# Reading a Binder Interface on a Phospholipase A2/Esterase

The surface to be covered is mostly helical. A greasy strip runs through it, with Leu10, Leu11, Phe19, Tyr26, Phe29, Leu80 and Val94 among its members. Charges crowd its edges: Arg23, Arg61, Lys84, Arg100 and Lys105 are positive, while Glu57, Glu87, Glu90, Glu97 and Glu104 are negative. The target is phospholipase A2/esterase from Aeropyrum, possibly a single domain of it.

Target: MGVNEAYEALLRACGDGDFEECRSGYQRFLEEACREAGTCPKRRSSGAGRGKYVWVESIIRSGVPDGRSRLILYVISRYLVNVKGLEPGEAEAVIDEFLRVCCEKHGNCRKIYKSWIRNVLRRVREGGWRPWTLERIRSEDPELYRIIEPIVSAGGG

The binder is a 63-residue miniprotein built largely from strands.

Starting binder: QKKKKFYFEIELNGKTPKGEEYEQTILASKIEKDGKTYLRLLTINRFLKSGDSYYDYKDFEIN

Structure prediction before any mutation:
């Protein structure tokens, strides 16, 4: 069965509202898509793959104990939208997971409003803004640099 | 127009071949780019022991 045929079957299975059929159809579709693409989700694989931005992927993966809003505004939103090419809604889902990691691993559970995140993503997309470099963070926000340095160093870039 | 951000969303549990447990969220959406339509599967994997989260996506042309 080809990927297009599996996709059509998935749409029918999910369109009928039966969760088990939809879940089974998704599993089959994922198997076909991975086989034809030659790649599947890996347990440690980054979606970025660009060496220049490995430090950003490390931050997203591991979370931070402080500086979440500044990282979202200066780095993460811009990377996801303008480098990775995610739509704002997709980038929002990744940012939500980053915040969950910050809470669960680092205890930083203070709320950041979804409306603020959505507004940042919209502005970043409209402006075409590029992520700050590590050097710019070091020079313009040395406290933030201090927070992320252990994560960036441990991830090896 | 009033459409959901994602066509569907599925949450699964899994293990790597080495037995590491993870939760996976899969978001499927329709992407239109350069006159072509794609199914995008965005996956978000959260590894339960480390707490790390990985994401990736793939676009599959459908017309």
């Amino acid at each position: 069965m080809g990927v297009n045929e599996a996709y059509e079957a998935l749409l029918r299975a999910c369109g009928d509202g039966d969760f088990e059929e939809c879940r089974s159809g998704y599993q089959r579709f994922l198997e076909e898509a991975c086989r034809e693409a030659g790649t599947c989700p890996k347990r440690r694989s980054s979606g970025a793959g660009r060496g220049k931005y490995v430090w950003v992927e490390s931050i997203i993966r591991s979370g931070v104990p402080d500086g979440r809003s500044r990282l979202i505004l200066y780095v993460i939103s811009r990377y996801l939208v303008n480098v990775k090419g995610l739509e704002p809604g997709e980038a929002e889902a990744v940012i939500d997971e980053f915040l969950r990691v910050c809470c669960e691993k680092h205890g930083n559970c203070r709320k950041i409003y979804k409306s603020w995140i959505r507004n940042v993503l919209r502005r970043v997309r409209e402006g075409g803004w590029r992520p700050w470099t590590l050097e710019r963070i070091r020079s313009e926000d040395p406290e933030l640099y201090r927070i992320i340095e252990p994560i960036v160093s441990a991830g090896g870039g | 127009q009033k459409k959901k951000k994602f066509y569907f969303e599925i949450e699964l549990n899994g293990k790597t071949p080495k037995g590491e447990e993870y939760e996976q969220t899969i978001l499927a959406s329709k992407i239109e780019k350069d006159g072509k339509t794609y199914l995008r599967l965005l996956t978000i994997n959260r590894f339960l022991k480390s707490g790390d989260s990985y994401y990736d996506y793939k676009d599959f042309e459908i017309n």

Nothing here was measured in a lab: the structures are computed, and each effect is called from how a structure prediction model rates the interface. Each design below is compared with the current lead, which at first is the starting binder. Its position on the target is not predicted reliably, so its contacts cannot be described.

## 1. Lys5 and Tyr55

What happens if K5V, in a loop, and Y55L, in strand 4, are made together? Neither old residue has a dependable contact to lose.

This design is expected to be a weaker binder, so the starting binder stays the lead. The new version is not placed reliably either, and the contacts cannot explain the drop or divide it between the swaps.

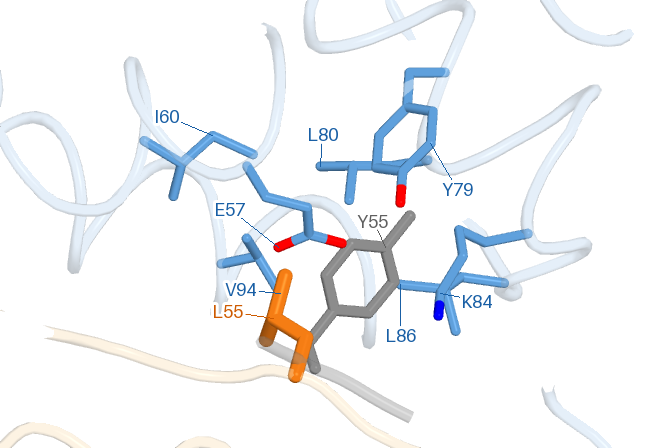
Close-up of Y55L, with the old side chain gray, the new one orange and target residues including Glu57, Leu80 and Lys84 blue. Each close-up shows one of several predicted models, with close polar atoms joined by dashes; the text counts only contacts that most of the models share.

## 2. Tyr55 again

Would a long, positive side chain suit position 55? The swap is Y55R alone, again starting from a tyrosine without a trustworthy contact.

Predicted binding is reduced, and the lead does not change. Arg55 gains no reliable placement, so there is no contact to account for the result.

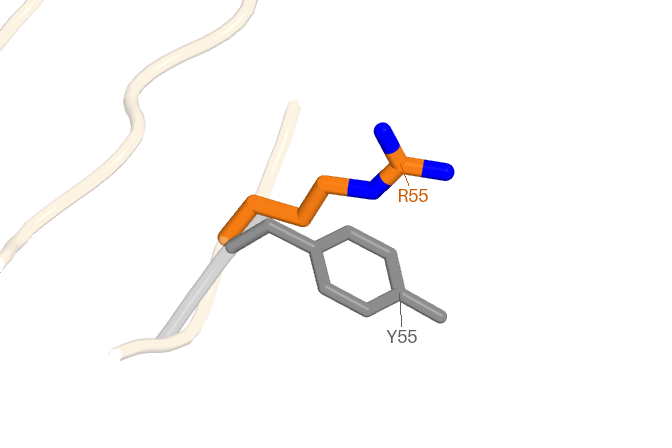
Close-up of Y55R, the old binder laid onto the new pose, with no target residue close enough to be drawn.

## 3. A third side chain at 55

What about Y55W, which trades one aromatic ring for a larger ring system? The old tyrosine still offers no reliable contact for comparison.

The predicted effect is positive, and large. Trp55 is carried forward in the new lead. It now hydrogen-bonds to target Glu57 and lies against Glu57, Leu80, Lys84, Leu86 and Val94. A likely reason is that tryptophan combines a broad greasy surface with a polar group, a pairing that neither leucine nor arginine offers.

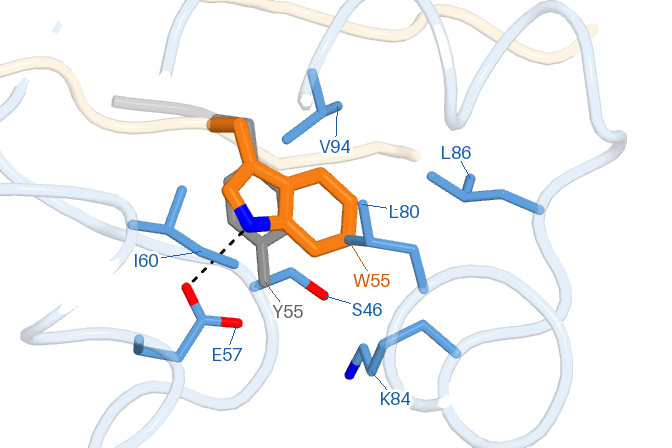
Close-up of Y55W, with target residues including Glu57, Leu80, Lys84 and Leu86.

## 4. Ile10 and Arg46

Can the lead take I10L in strand 1 along with R46Y in strand 3? Ile10 rests against target Tyr26 and Gln27. Arg46 forms a salt bridge with Glu104 and lies along Arg100, despite their like charges.

The pair is expected to reduce affinity, so neither swap is kept. Leu10 meets Phe19 and Tyr26, and Tyr46 meets Arg100 and Val101. However, the salt bridge to Glu104 is gone, as is a hydrogen bond from binder Ser53 to Glu97. Tyrosine's lack of a positive charge probably matters, although the swaps were not separated.

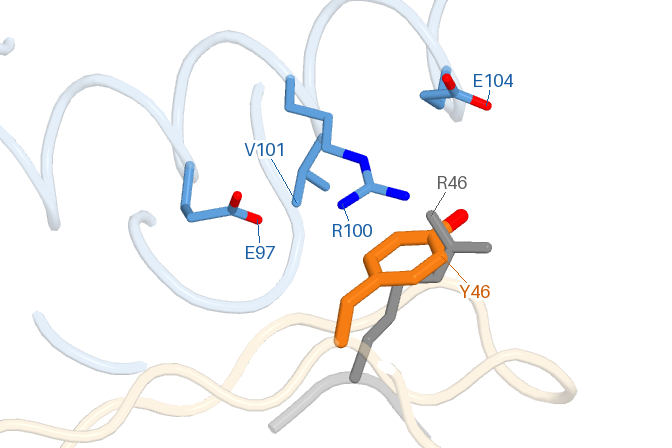
Close-up of R46Y, with target residues Glu97, Arg100, Val101 and Glu104.

## 5. Ser50 and Ile62

How do two loop positions respond to S50K and I62N? Ser50 only grazes target Arg43 and Lys105, and Ile62 has a similarly light touch on Leu11.

Predicted binding is much reduced, and the lead stands. The model no longer places the binder reliably. Lys50 would bring positive charge towards two positive residues, which may contribute, but Asn62 could equally be involved.

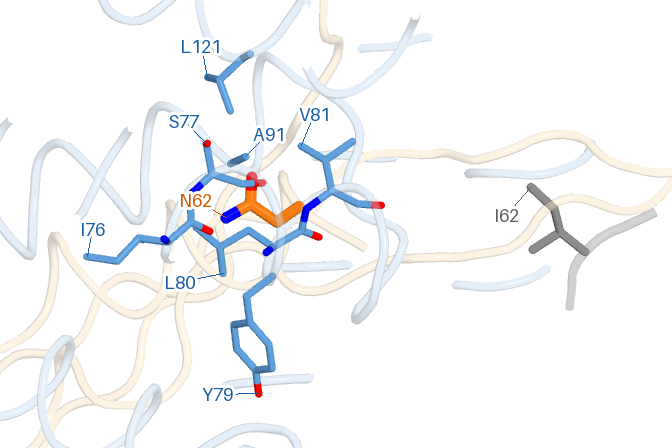
Close-up of I62N, the variant laid onto the earlier design's pose, with target residues including Ile76, Tyr79, Leu80 and Leu121.

## 6. Lys4, Ile10 and Gly51

What do K4Y, I10L and G51K do as a set? Lys4 has no steady partner, Ile10 lies against Tyr26 and Gln27, and Gly51 lightly meets Val101 and Lys105.

This design is expected to be a stronger binder, and all three swaps join the lead. The binder shifts on the target. Tyr4 now covers Glu87 and Gly89, Leu10 keeps Tyr26, and Lys51 lies along Lys105. Tyr4's new aromatic contact may help, but the gain belongs to the set and cannot be assigned to one member.

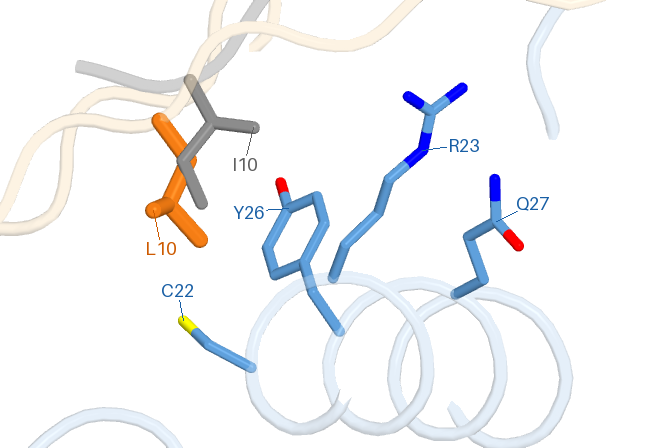
Close-up of I10L, with target residues Cys22, Arg23, Tyr26 and Gln27.

## 7. Leu41

Leu41, in strand 3, nestles against target Phe29. Does L41Y, which brings a ring and a hydroxyl, suit that spot?

The predicted effect is negative, and Leu41 stays. Tyr41 still meets Phe29 and even adds Leu30, so the listed contacts do not explain the loss.

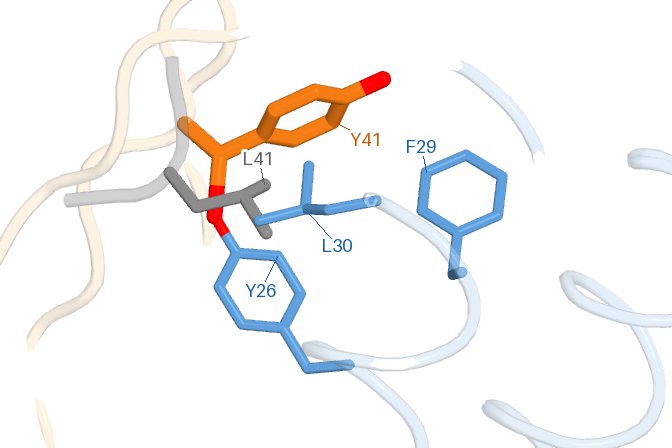
Close-up of L41Y, with target residues Tyr26, Phe29 and Leu30.

## 8. Ile26 and Asp52

What follows from trimming one side chain and lengthening another, with I26V in strand 2 and D52E in strand 4? Ile26 rests on Tyr26 of the target. Asp52 lies against Arg61 and forms a salt bridge with Lys105.

The swaps together are expected to enhance affinity, and both are carried forward. Val26 keeps its tyrosine contact. Glu52 keeps the salt bridge, covers more of Lys105 and adds a hydrogen bond to Ser62. The extra reach of glutamate plausibly helps, though I26V was not tested apart from it.

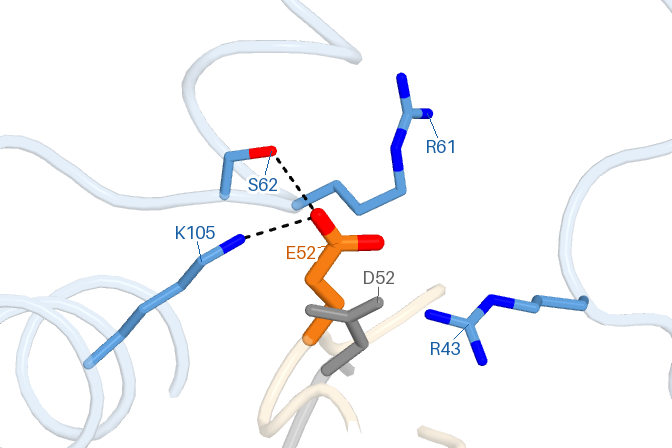
Close-up of D52E, with target residues Arg43, Arg61, Ser62 and Lys105.

## 9. Tyr7, Phe8 and Lys51

Can Y7M, F8I and K51R replace their counterparts in the lead? Tyr7 grazes target Leu11, Phe8 sits among Leu10, Cys14 and Tyr26, and Lys51 lies against Glu104.

It is expected to be a far weaker binder, and the lead is unchanged. Reliable placement is lost. Two aromatic rings have left a greasy area, which may be part of the cause, but the three swaps cannot be told apart.

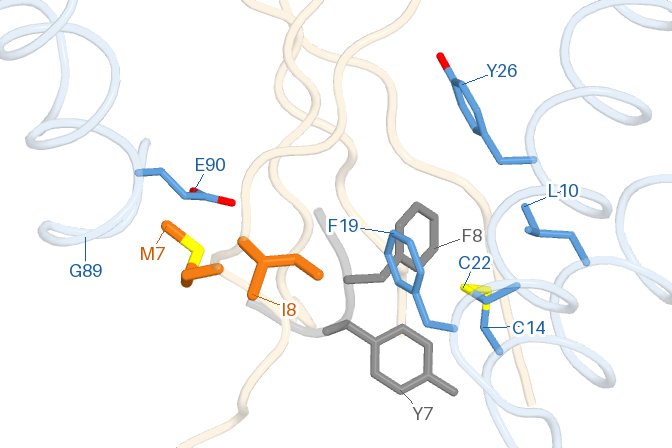
Close-up of F8I and Y7M, the variant laid onto the earlier design's pose, with target residues including Leu10, Cys14, Phe19 and Tyr26.

## 10. Leu27 and Ile31

Do L27I and I31T, both in strand 2, matter when the old contacts are so light? Leu27 brushes target Ala93, and Ile31 brushes Glu87 and Glu90.

Predicted binding is reduced, so both old residues remain. Ile27 keeps its light touch, while Thr31 has no steady contact. Binder Glu52 also loses some of its cover over Lys105. Threonine's smaller greasy surface may contribute.

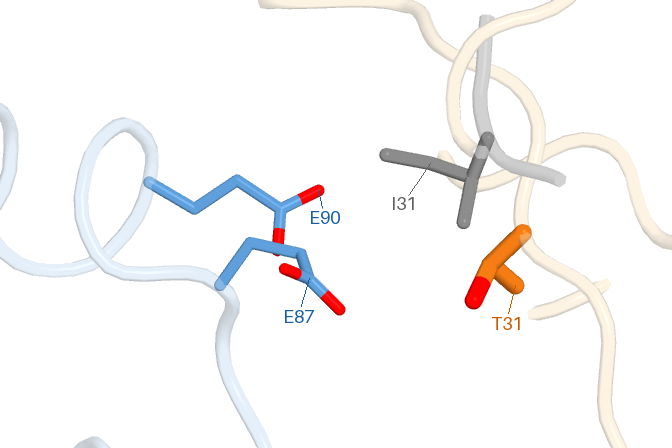
Close-up of I31T, with target residues Glu87 and Glu90.

## 11. Glu11 and Glu20

What changes with E11D, which keeps an acid, and E20A, which removes one? Glu11 touches nothing steadily, whereas Glu20 forms a salt bridge with target Arg43.

The predicted effect is negative, and the lead holds. Asp11 is as idle as Glu11, and Ala20 has no partner. Elsewhere, binder Phe60 loses contact with Phe29. The missing charge at 20 is a reasonable suspect, because alanine cannot pair with arginine.

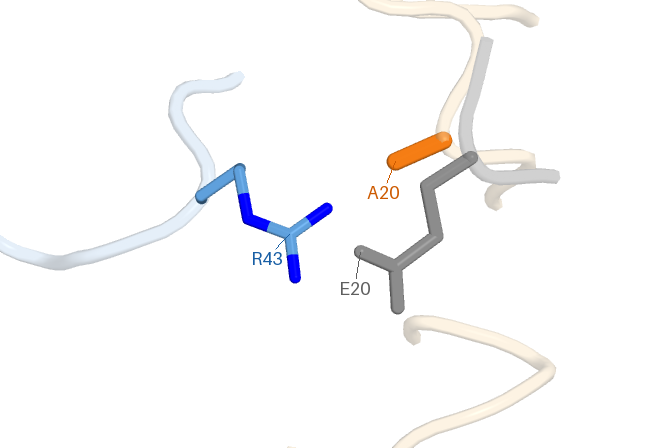
Close-up of E20A, with target residue Arg43.

## 12. Phe47 and Ser53

How does the lead respond to two new acids, F47D and S53E? Phe47 lightly meets target Lys42. Ser53 is busier: its backbone bonds to the backbone of Arg61, and it also hydrogen-bonds to Glu97 and rests against it.

Affinity is expected to fall sharply, and neither swap is kept. The binder is no longer placed reliably. Glu53 would set one negative charge near another at Glu97, a plausible source of trouble, though Asp47 may share in it.

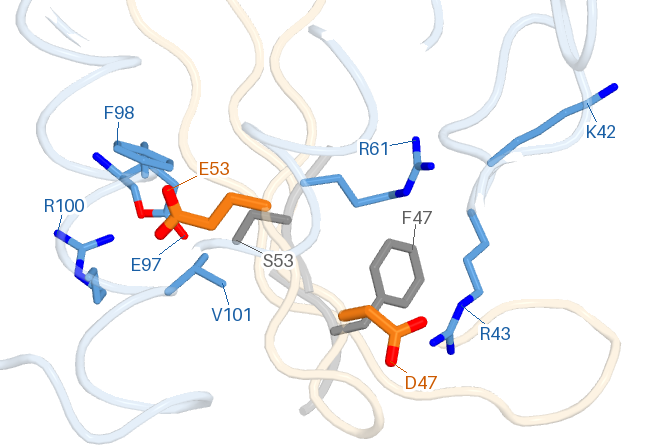
Close-up of S53E and F47D, the variant laid onto the earlier design's pose, with target residues including Lys42, Arg61 and Glu97.

## 13. Leu10, Tyr38 and Asn45

What if L10K, Y38V and N45K go in together? Leu10 lies among target Phe19, Arg23 and Tyr26. Tyr38 has no steady contact, and Asn45 rests on Pro41.

This is expected to be a much weaker binder, so the lead remains. The binder shifts, and none of the three new residues finds a steady partner. Binder Leu12 and Val26 also lose Tyr26. A charged lysine probably fits poorly where Leu10 had greasy neighbors, but the set does not isolate it.

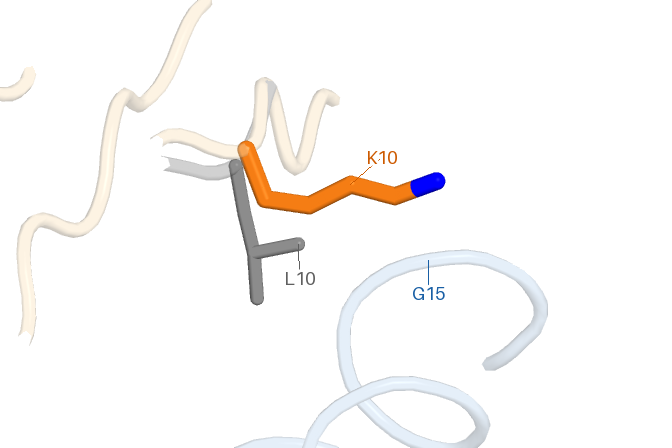
Close-up of L10K, the old binder laid onto the new pose, with target residue Gly15.

## 14. Glu52 and Ile62

Could a greasy ring replace the acid at 52, with E52F made alongside I62V? Glu52 pairs with target Lys105, hydrogen-bonds to Ser62 and lies against Arg61. Ile62 rests on Tyr7.

Predicted binding is greatly reduced, and both old residues stay. Reliable placement is lost again. Phenylalanine cannot form the salt bridge to Lys105, a likely factor, although I62V changes at the same time.

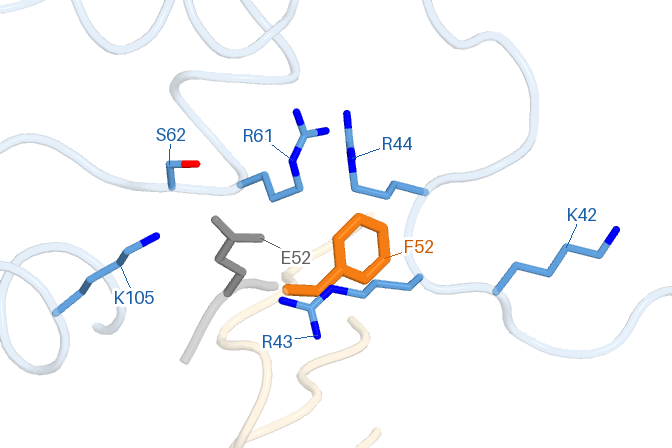
Close-up of E52F, the variant laid onto the earlier design's pose, with target residues including Arg61, Ser62 and Lys105.

## 15. Pro17 and Asn45

What do P17K, in a loop, and N45D, in strand 3, bring? Pro17 has no steady contact, and Asn45 rests on target Pro41.

The model expects stronger binding, and both swaps enter the lead. Lys17 still touches nothing steadily. Asp45 leaves Pro41 and lightly meets Arg44, while binder Phe60 gains Thr39. The opposite charges of Asp45 and Arg44 may help, but the two swaps share the credit.

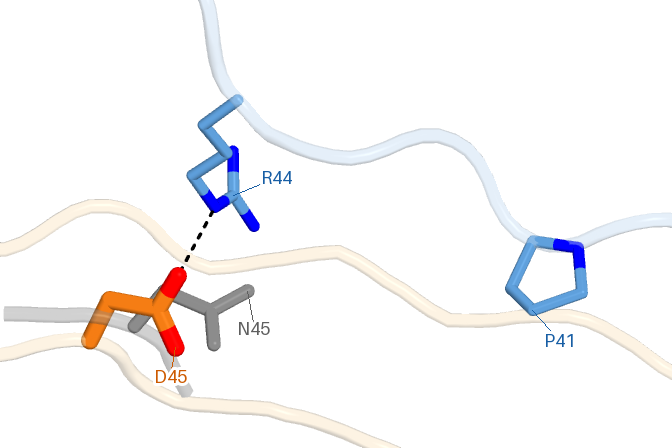
Close-up of N45D, with target residues Pro41 and Arg44.

## 16. Thr16, Ile44 and Ser53

Does S53E fare differently in new company, here T16Y and I44V? Thr16 grazes target Arg44, Ile44 lies against Glu97, and Ser53 keeps its bonds to Arg61 and Glu97.

The predicted effect is strongly negative, and the lead is kept. No reliable placement survives. Glu53 again puts like charges together near Glu97, a possible cause, but the other two swaps cannot be cleared.

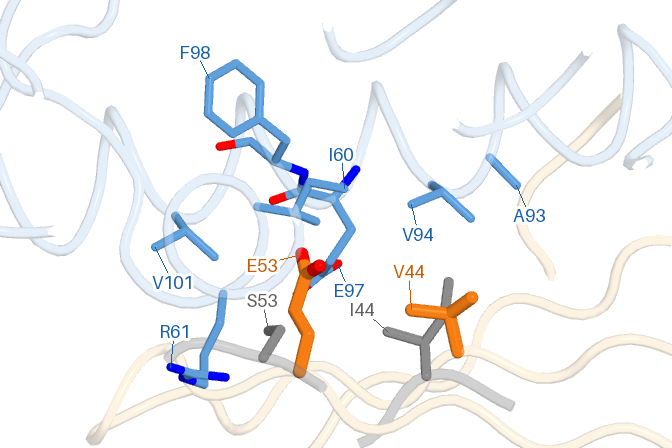
Close-up of S53E and I44V, the variant laid onto the earlier design's pose, with target residues including Arg61, Val94 and Glu97.

## 17. Gln24

Gln24, in strand 2, makes only slight contact with target Tyr26. Is anything gained or lost with Q24V on its own?

Affinity is expected to drop, and Gln24 stays. Val24 has no steady contact, and binder Lys58 and Phe60 both lose Thr39. Valine is shorter, which may explain the first loss; the contacts do not show why the others follow.

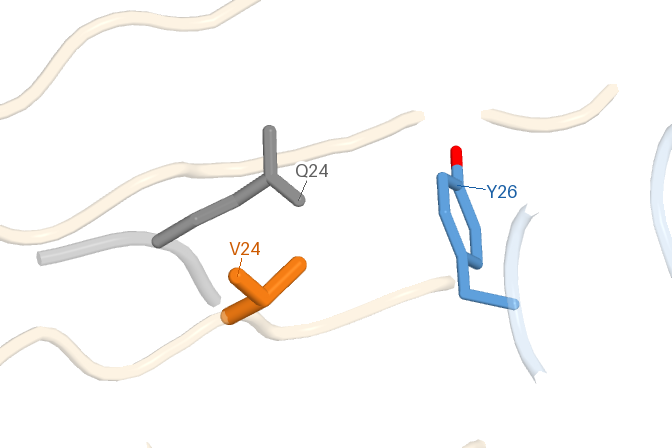
Close-up of Q24V, with target residue Tyr26.

## 18. Tyr7, Leu12 and Ser53

Can Y7A, L12V and S53L be absorbed together? Tyr7 rests on target Leu11, Leu12 lies among Phe19, Arg23 and Tyr26, and Ser53 holds Arg61 and Glu97 as before.

It is expected to be a far weaker binder, and none of the swaps is kept. The binder cannot be placed reliably. All three swaps remove size or polarity from residues in contact, a plausible but undivided cause.

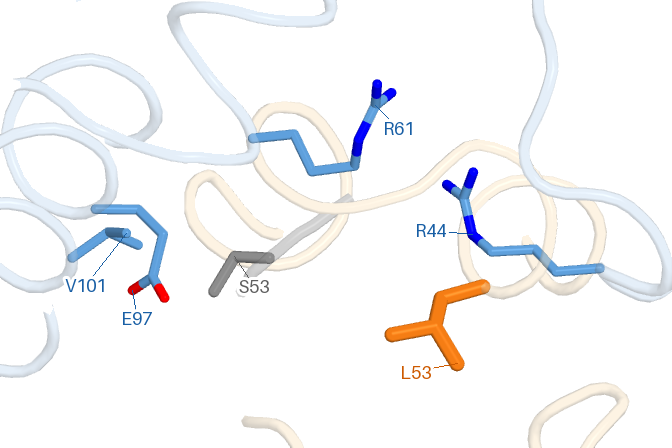
Close-up of S53L, the variant laid onto the earlier design's pose, with target residues Arg44, Arg61, Glu97 and Val101.

## What this target wants from a binder

The best design overall is the one that added P17K and N45D. It also carries Y55W, K4Y, I10L, G51K, I26V and D52E, and is predicted to bind far more strongly than the starting binder.

Final binder: QKKYKFYFELELNGKTKKGEEYEQTVLASKIEKDGKTYLRLLTIDRFLKSKESYWDYKDFEIN

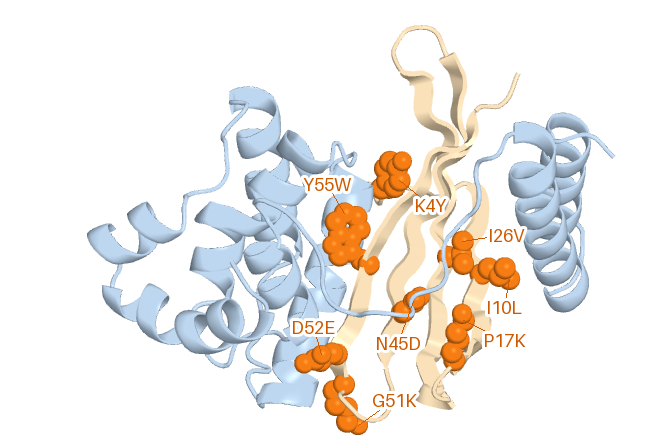
The whole final complex, with the target pale blue, the binder pale orange and the side chains that differ from the start shown as orange spheres.

The predictions favor tryptophan at 55 most clearly, since leucine, arginine and tryptophan were all tried there and only tryptophan improved on tyrosine. It fills a greasy patch while bonding to Glu57.

Along the target's Leu10, Phe19, Tyr26 and Phe29, they favor greasy or aromatic binder residues at 8, 10, 12, 41 and 60. Lysine at 10 appeared in a much weaker design, while leucine there appeared in both a weaker and a stronger one. At 41, the lone swap to tyrosine favors keeping leucine.

Near Arg61 and Lys105, an acid at 52 looks valuable, with glutamate making more contacts than aspartate. Arginine at 46 suits nearby Glu97, and arginine at 40 pairs with Glu90. Serine at 53 is best left alone: glutamate and leucine there both came with large predicted losses, though always beside other swaps.

What to avoid, then, is charge buried among greasy neighbors, like charges brought together, and lost partners for the target's charged rim. Light contacts deserve care too, as Gln24 shows.